Nanobody design against a predicted acetyltransferase from Pseudomonadota

This site asks a binder to cover greasy side chains while accommodating the charged ones beside them. Two helices and nearby loops display leucine, methionine and phenylalanine next to arginines and an aspartate, and a charge buried without a partner can cost more than the surrounding nonpolar contact gains.

The target is a predicted acetyltransferase, possibly just one domain of the protein: MLIAKLAKEHDKSGFDCENEALNRFIRQQASQLLKRHETVIYGAIDNNRLAGFYTLSACQIMQSDDTELLKRQSPHSPIGCVLLGRLAVDKAYKGRRLGADLLLHAMQTAKKLSQMMGLAFVIVDAKDDTAKAFYERFGFVELSQHPLRLCYAIKDIPNF

The starting binder is a 120-residue nanobody (VHH): QVQLQESGGGLVQPGGSLRLSCAASGLTLSGGGVSWYRQAPGKERELVATTYVAFGIIQYADSVKGRFTISRDNAKNTVSLQMNSLKPEDTAVYYCNLRRLVRGGLPDYWGQGTQVTVSS

Predicted structure:
């Protein structure tokens, strides 16, 4: 299995992660966002079949999103971040730790990007408490003003 | 070349203990997800325990929680599985697995397995 940027030759037609918004995104909506440079998509590819994916985008957070965690000398300046906006695994590939593999690949990618531009955090938006627990297990911490939005400091991403 | 070698299997009475070890050569265990799997005769291979060492994360299958402990020794490049309060249903071949991110790939490395038999 390979993790790479999603390409036209990758088969996503049968992709089903049991979430219709994410299924619709990858099957129908992703091409337009890619054309507008609003996101990039990485896929786990198994013999040309899409087994899972994640998306990365630029975003910002404000110190007001968590005044204790995000305490800065300049409290009104936005904090540049990488948004891991979507993470999905096909139902046929669940129970194989592929979600963790995709998350670790995304964190590795964010660390590399931070060598090219100023990025302080990886941000995730958990869709529910189950997704939140998954990210928290990997050391993500909620923002107090947005309890389903979690962050991980890029400086703390281990070498792996 | 990457090699994983399991050791520590054997025959033990119910309620007994064994300690399995997985030693790696050719690649560090600290850079990946390290797991113990087991396969009983006629059954599918099942996940027993996983550690993502760099993140300090440990997960166990429900059937072994409280009885098994995964640990590692970075200096020896080994991961261990301490198995306490063993039951006959723990009888299986136990496999060490390493999965790493290498240049966008997810290669799996497997050991040859070590037999654990729990029998009175």
């Amino acid at each position: 299995m390979l993790i790479a940027k999603l390409a036209k030759e990758h088969d996503k037609s049968g992709f089903d992660c049991e979430n219709e918004a994410l299924n619709r995104f990858i099957r129908q909506q992703a091409s337009q966002l890619l054309k507008r440079h609003e996101t990039v998509i990485y896929g786990a590819i198994d013999n040309n079949r899409l087994a899972g994916f994640y998306t990365l985008s630029a975003c910002q957070i404000m110190q007001s999103d968590d005044t204790e965690l995000l305490k800065r000398q300049s409290p009104h300046s936005p904090i540049g971040c990488v948004l891991l906006g979507r993470l999905a695994v096909d139902k046929a590939y669940k129970g194989r730790r592929l979600g963790a593999d995709l998350l670790l690949h995304a964190m590795q990618t964010a660390k590399k990007l931070s060598q090219m531009m100023g990025l302080a955090f990886v941000i995730v938006d958990a869709k529910d408490d189950t997704a939140k627990a998954f990210y928290e297990r990997f050391g993500f911490v909620e923002l107090s003003q947005h309890p389903l939005r979690l962050c991980y400091a890029i400086k703390d991403i281990p070498n792996f | 070349q990457v090699q994983l070698q399991e050791s520590g299997g054997g025959l033990v009475q119910p309620g007994g203990s064994l300690r399995l070890s997985c030693a790696a050569s050719g690649l560090t265990l600290s850079g990946g997800g390290v797991s113990w799997y087991r396969q009983a005769p006629g059954k599918e291979r099942e996940l027993v325990a996983t550690t993502y060492v760099a993140f300090g994360i440990i997960q166990y299958a429900d059937s072994v929680k409280g009885r098994f402990t995964i640990s590692r020794d970075n200096a020896k490049n080994t991961v261990s599985l301490q198995m306490n309060s063993l039951k006959p249903e723990d009888t299986a071949v136990y496999y060490c697995n390493l999965r790493r991110l290498v240049r966008g790939g997810l290669p799996d490395y497997w050991g040859q397995g070590t037999q654990v038999t729990v029998s009175s």

All structures and outcomes here are computed, with each design judged on its modelled interface and none tested at the bench. Numbering runs sequentially along each chain and follows no antibody scheme. Mutations are always in the binder.

1. Tyr52→Asp changes a CDR2 residue whose ring lies against the target's Ala100, Leu104 and Phe138. The design comes out far behind the starting nanobody in the prediction, and the model cannot place it reliably on the target. A short carboxylate probably covers little of this nonpolar patch and pays to shed its water there.

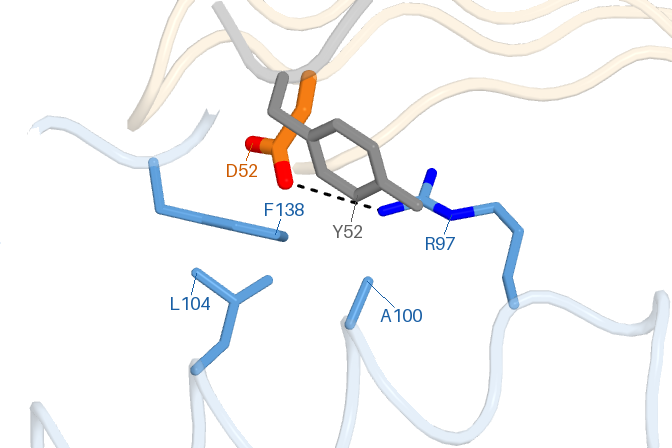
Tyr52→Asp near the target's Arg97, Ala100, Leu104 and Phe138, with the old side chain in gray, the new one in orange and target residues in blue. Throughout, dashed lines are the polar contacts of just the one model drawn; only those that persist from model to model count as bonds in the text.

2. Ile57→Val shortens a CDR2 side chain that rests on the target's Arg137 and Phe138. Predicted affinity is higher, and this becomes the best design so far. Valine keeps both neighbours, so the contacts do not explain the gain, though the smaller branched group may fit more easily.

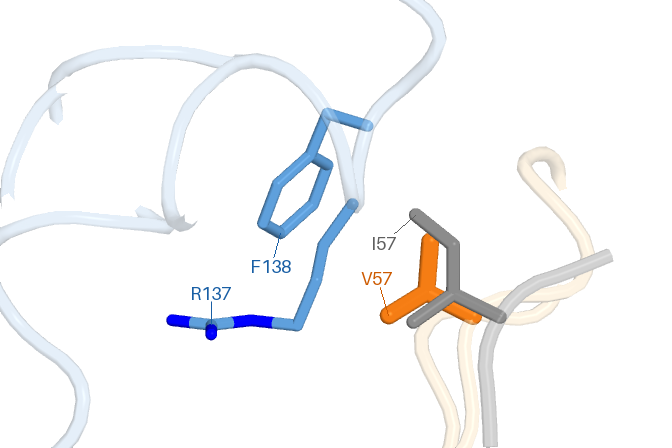
Ile57→Val beside the target's Arg137 and Phe138.

3. Gly33→Arg puts a long, positive side chain at a CDR1 position with no persistent target contact. The result is far inferior by the score, and the mutation is dropped. No dependable binding arrangement emerges, which leaves the cause open; the loop may accommodate arginine poorly in this particular sequence.

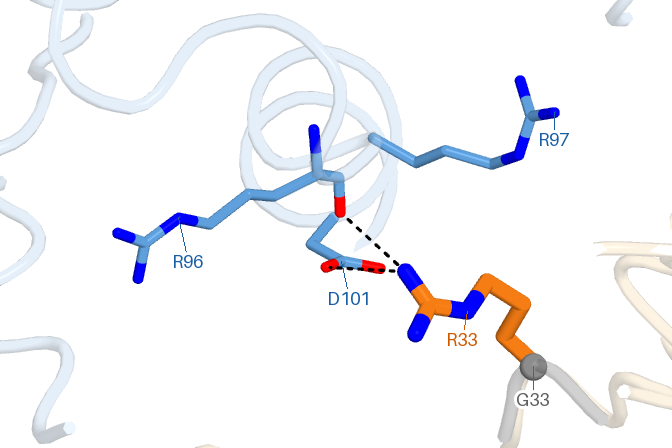
Gly33→Arg with the target's Arg96, Arg97 and Asp101.

4. Tyr52→Phe removes the hydroxyl from the CDR2 ring, which in the best design so far meets the target's Ala100 and Phe138. The mutation is predicted to be harmful, so tyrosine stays. Phenylalanine retains both contacts and also reaches the target's Arg97 and Leu104. Lost coverage is therefore no explanation, and the hydroxyl seems to contribute in a way the contacts do not reveal.

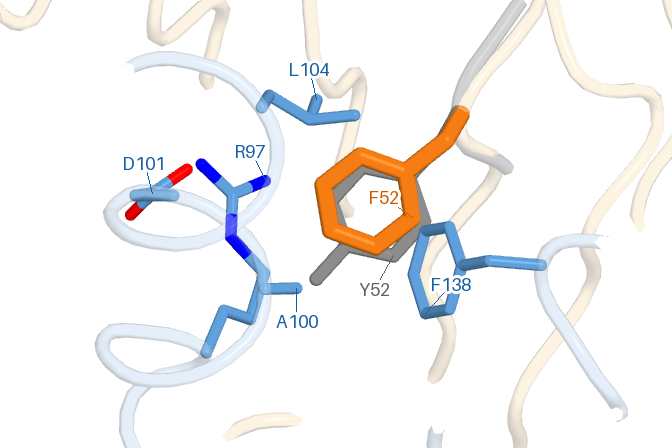
Tyr52→Phe among the target's Arg97, Ala100, Asp101, Leu104 and Phe138.

5. Ala54→Val and Phe55→Val in CDR2 are combined with Leu101→Glu in CDR3. The alanine touches the target's Pro158, the phenylalanine nestles among its Leu104, Met107, Phe138, Pro158 and Phe160, and the leucine leans on its Leu104 and His105. This design comes out behind in the prediction and is set aside, its position on the target uncertain. Shrinking the ring could leave a hollow, and glutamate brings charge toward a nonpolar surface, but no single mutation can be blamed.

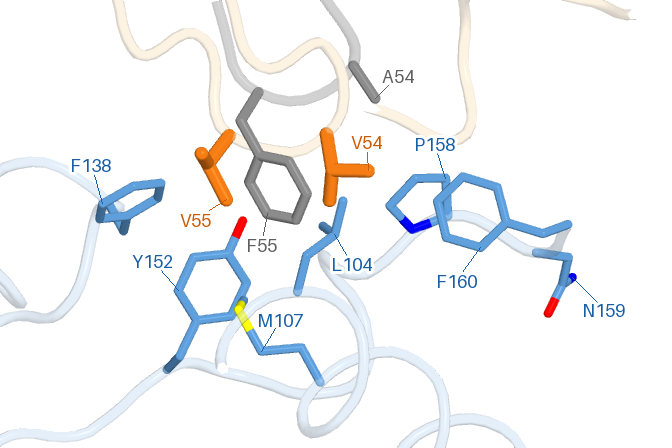
Phe55→Val and Ala54→Val with target residues including Leu104, Met107, Phe138, Pro158 and Phe160.

6. Phe55→Leu and Gln59→Gly in CDR2 come with Gly105→Asp in CDR3. Phe55 occupies the hydrophobic cluster just described, while Gln59 grazes the target's Arg137 and Gly105 brushes its Met1, Leu2 and Ile3. Predicted affinity is far lower, and none of the three is kept. The model finds no convincing complex. Loss of the broad aromatic face is a plausible cause, although either of the other mutations could contribute.

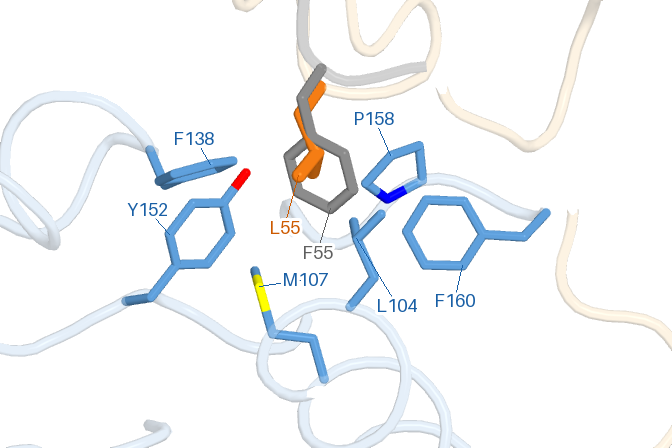
Phe55→Leu amid the target's Leu104, Met107, Phe138, Tyr152, Pro158 and Phe160.

7. Tyr52→Gln offers a neutral amide in place of the ring that contacts the target's Ala100 and Phe138. The design falls far behind the best so far in the prediction and has no well-defined placement. Since glutamine fares as aspartate does, negative charge alone is unlikely to be the trouble. The patch appears to suit a ring, and preferably tyrosine's.

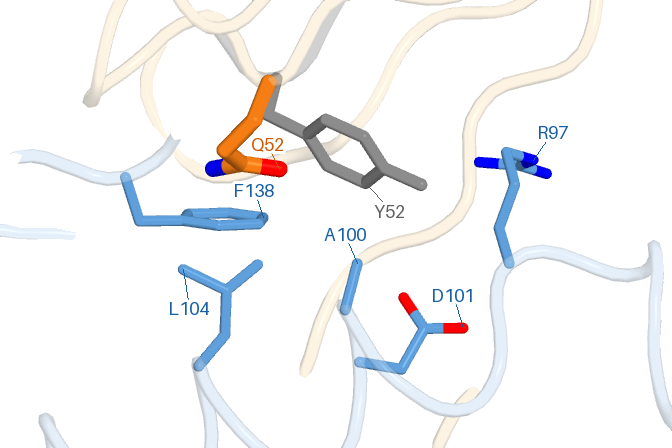
Tyr52→Gln near the target's Arg97, Ala100, Asp101, Leu104 and Phe138.

8. Leu101→Gly strips away the CDR3 side chain that lies on the target's Leu104 and His105. By the score the design is inferior, and leucine is retained. Glycine makes no lasting contact, so the loss probably reflects an uncovered stretch of helix, perhaps along with a looser loop.

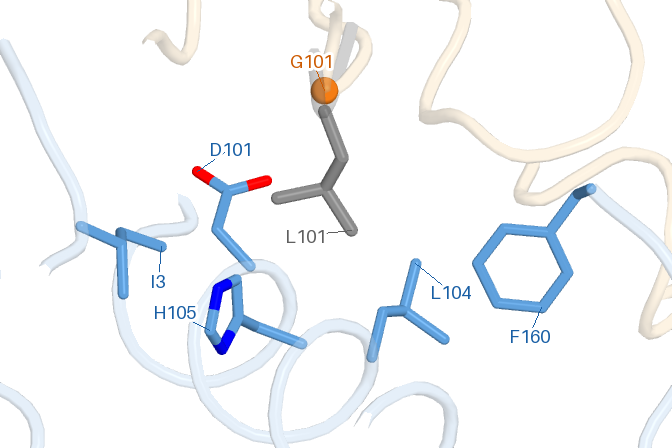
Leu101→Gly with the target's Ile3, Asp101, Leu104, His105 and Phe160.

9. Gly31→Ala, Gly33→Arg and Gly105→Arg replace three glycines. The two in CDR1 have no regular target partner, and the one in CDR3 skims the target's Met1, Leu2 and Ile3. The combination comes out ahead in the prediction, and all three pass into the new best design so far. Ala31 lightly touches the target's Phe160, and Arg105 settles against its Leu2. Arg33 forms a salt bridge with the target's Asp101, despite sitting near the like charge of its Arg97, while the binder's Arg99 loses a hydrogen bond to the backbone of target Arg96. The salt bridge is an appealing explanation, but Gly33→Arg alone scores far lower in design 3, so any benefit seems to depend on the accompanying mutations.

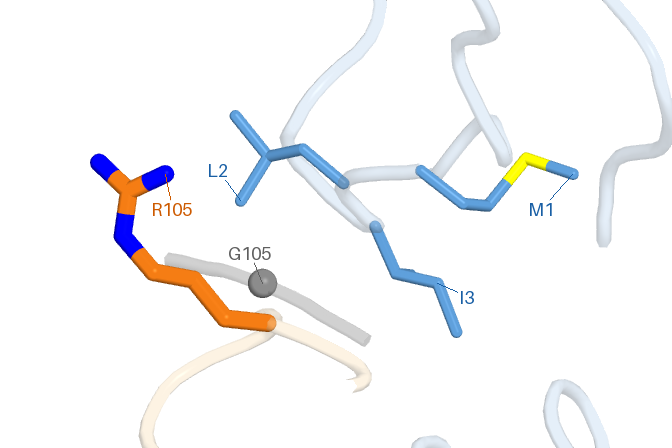
Gly105→Arg beside the target's Met1, Leu2 and Ile3.

10. Arg99→Tyr substitutes a neutral ring for the CDR3 arginine that makes a salt bridge with the target's Asp101. This is predicted to be very harmful and is not adopted. The model no longer settles on a binding mode. Tyrosine cannot balance the aspartate's charge, and the binder's Arg33 apparently does not make up for the loss.

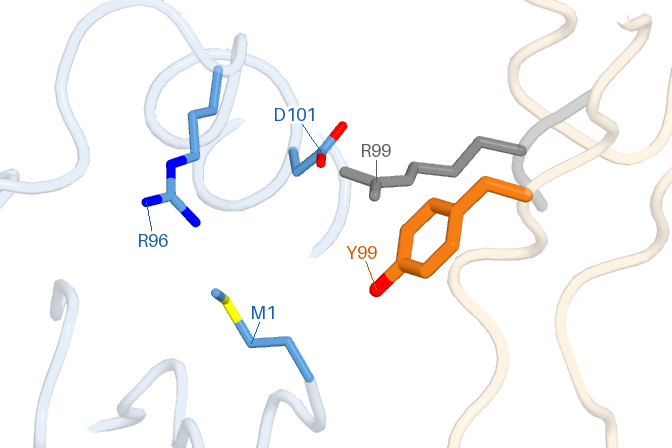
Arg99→Tyr with the target's Met1, Arg96 and Asp101.

11. Tyr52→Phe is tried in the current sequence, where the tyrosine contacts the target's Arg97, Ala100, Leu104 and Phe138. Predicted affinity is much lower, and tyrosine remains. The new ring keeps the three nonpolar neighbours but loses Arg97. Elsewhere, the binder's Arg33 gains a hydrogen bond to the backbone of target Arg96, Phe55 reaches target Tyr152, and the binder's Leu101 leaves target Gln108. Phenylalanine also trails in design 4, where it does touch Arg97, so the missing hydroxyl is the common factor, although its role is unclear.

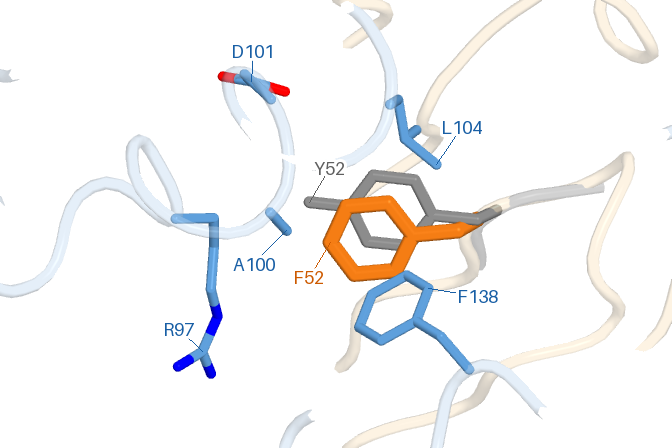
Tyr52→Phe, shown with the target's Arg97, Ala100, Asp101, Leu104 and Phe138.

12. Gly32→Leu adds a branched hydrocarbon side chain at a CDR1 position that has no consistent contact with the target. The design is superior by the score and becomes the best so far. Leucine lies against the target's Asp101, Leu104 and Phe160, probably filling space that glycine leaves empty. Around it, Arg33 gains a hydrogen bond to the backbone of target Arg96, and Ala54 and Phe55 reach the target's Phe160 and Tyr152, respectively. The binder's Leu106 loses contact with target Asp101.

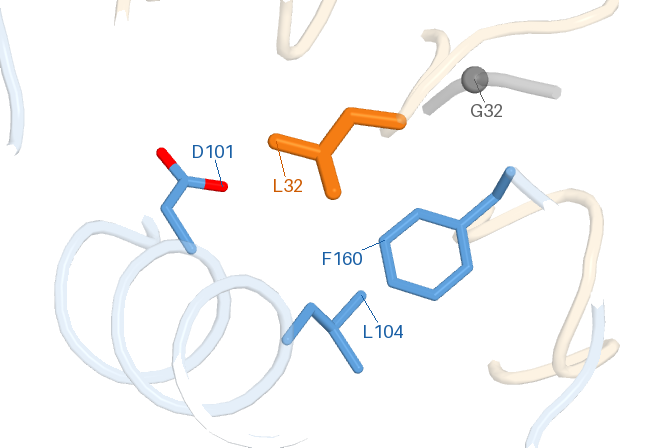
Gly32→Leu next to the target's Asp101, Leu104 and Phe160.

13. Leu32→Ile, Ala54→Gln and Leu106→Met alter all three CDRs. Leu32 touches the target's Asp101, Leu104 and Phe160, and Ala54 its Pro158 and Phe160. Leu106 rests on the target's Met1 and Ile3 and shares a backbone hydrogen bond with Met1. Together the mutations come out behind in the prediction and are discarded. Ile32 loses Asp101 and Gln54 loses Phe160, while Met106 keeps both neighbours and adds Asp101 but lacks the hydrogen bond. Any of these losses could matter, and this design cannot separate them.

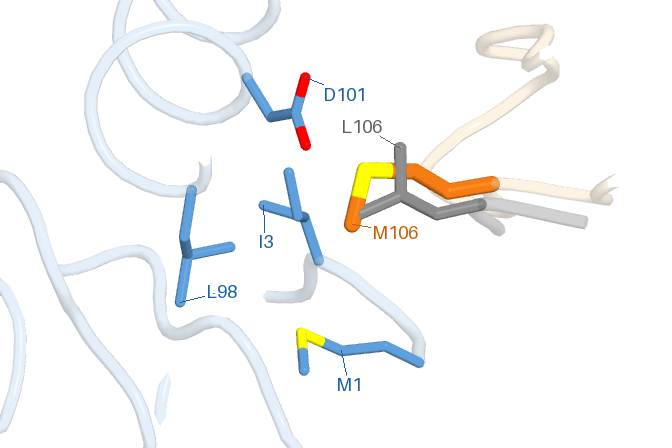
Leu106→Met with the target's Met1, Ile3, Leu98 and Asp101.

14. Leu32→Ile, now alone, shifts the branch point of the side chain facing the target's Asp101, Leu104 and Phe160. It is predicted to be harmless but brings no gain, so leucine stays. Isoleucine keeps Asp101 and Phe160 and gives up Leu104, while the binder's Leu106 regains target Asp101. Either shape seems adequate here, which points toward the other two mutations, or the combination, as the problem in design 13.

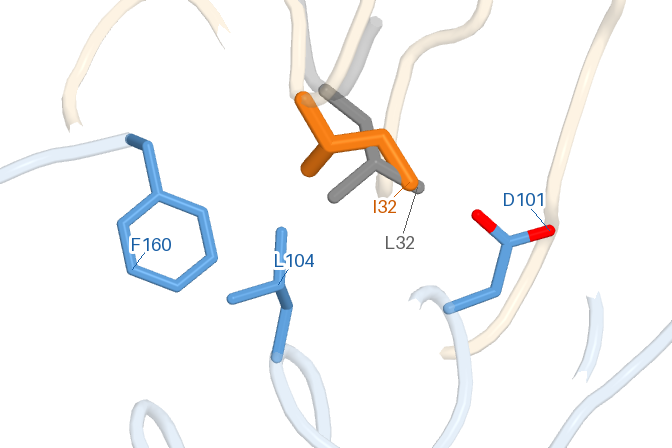
Leu32→Ile against the target's Asp101, Leu104 and Phe160.

15. Arg105→Leu removes a CDR3 charge that makes only glancing contact with the target's Met1 and Leu2. Predicted affinity is essentially unchanged, and arginine is carried forward. Leucine sits against the target's Leu2, suggesting that an aliphatic chain serves as well as a positive one at this position.

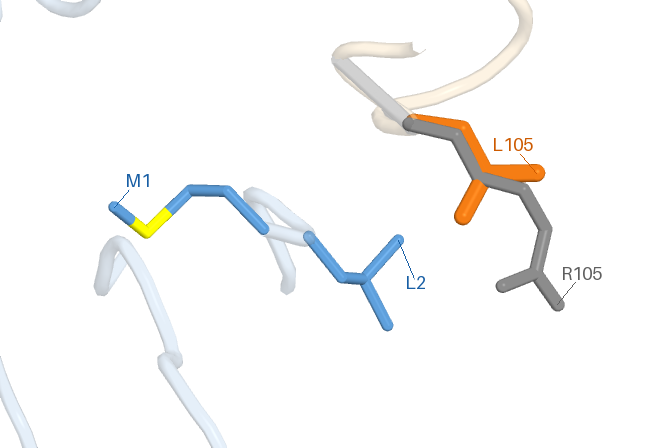
Arg105→Leu beside the target's Met1 and Leu2.

16. Leu32→Gly in CDR1 accompanies Ile58→Thr in CDR2 and Arg103→Ser in CDR3. Leu32 covers the target's Asp101, Leu104 and Phe160, whereas Ile58 only grazes its Arg137 and Arg103 its Leu2. The design is far inferior by the score and is not kept. Thr58 and Ser103 preserve those light contacts, but Gly32 holds none. Phe55 also loses target Tyr152, while Leu106 picks up target Asp101. Design 12 suggests that emptying position 32 accounts for some of the drop, and the other mutations may add to it.

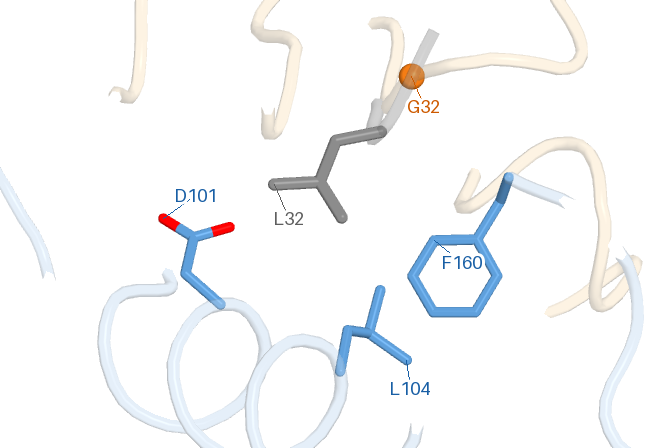
Leu32→Gly with the target's Asp101, Leu104 and Phe160.

17. Leu106→Gly deletes the CDR3 side chain lying on the target's Met1 and Ile3, at a position whose backbone hydrogen-bonds to that of Met1. The mutation is predicted to be strongly harmful, and leucine stays. The model gives no trustworthy placement. Glycine could in principle make the same hydrogen bond, so the side chain probably supplies both nonpolar contact and the restraint that keeps the backbone aligned.

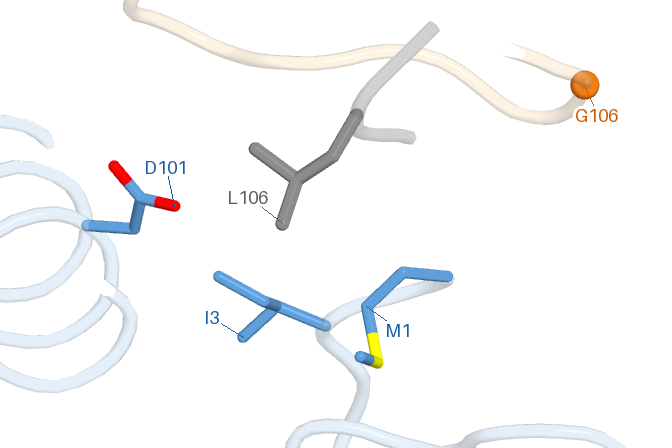
Leu106→Gly, with the variant laid onto the earlier design's pose near the target's Met1, Ile3 and Asp101.

The best design overall is design 12, which carries Gly31→Ala, Gly32→Leu, Gly33→Arg, Ile57→Val and Gly105→Arg: QVQLQESGGGLVQPGGSLRLSCAASGLTLSALRVSWYRQAPGKERELVATTYVAFGVIQYADSVKGRFTISRDNAKNTVSLQMNSLKPEDTAVYYCNLRRLVRGRLPDYWGQGTQVTVSS

It comes out far ahead of the starting nanobody in the prediction, and its interface is modelled with moderate confidence.

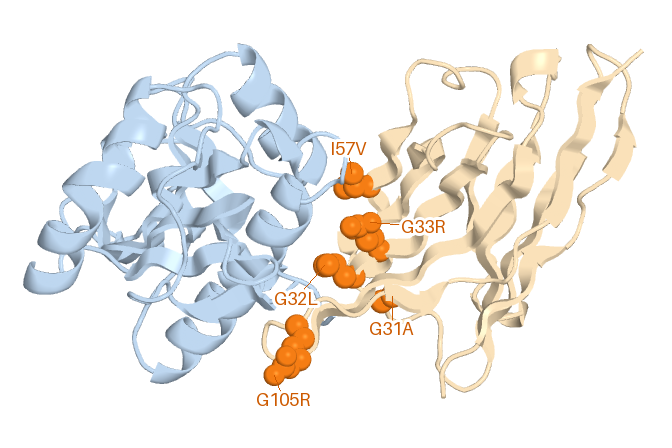
The whole final complex, with the target in pale blue, the binder in pale orange and side chains that differ from the start as orange spheres.

The predictions favor a binder that covers the nonpolar surface around the target's Leu104, Phe138 and Phe160. That means tyrosine at binder position 52, leucine or isoleucine at 32, valine over isoleucine at 57, and leucine at 101 against the target's His105. Small Ala54 and aromatic Phe55 complete the cover, though their replacements are tested only in combinations.

At the target's Asp101, the predictions favor positive charge from the binder's Arg99. Arg33 joins it in the final design, but appears in an improvement only alongside Ala31 and Arg105. At the target's N-terminus, Leu106 supplies hydrophobic contact, and the binder's Leu106 and Gly104 form backbone hydrogen bonds with Met1 and Ile3, respectively. Binder position 105 accepts arginine or leucine. The changes to avoid, by these predictions, are aspartate, glutamine or even phenylalanine at binder position 52, tyrosine at 99, and glycine at 32, 101 or 106.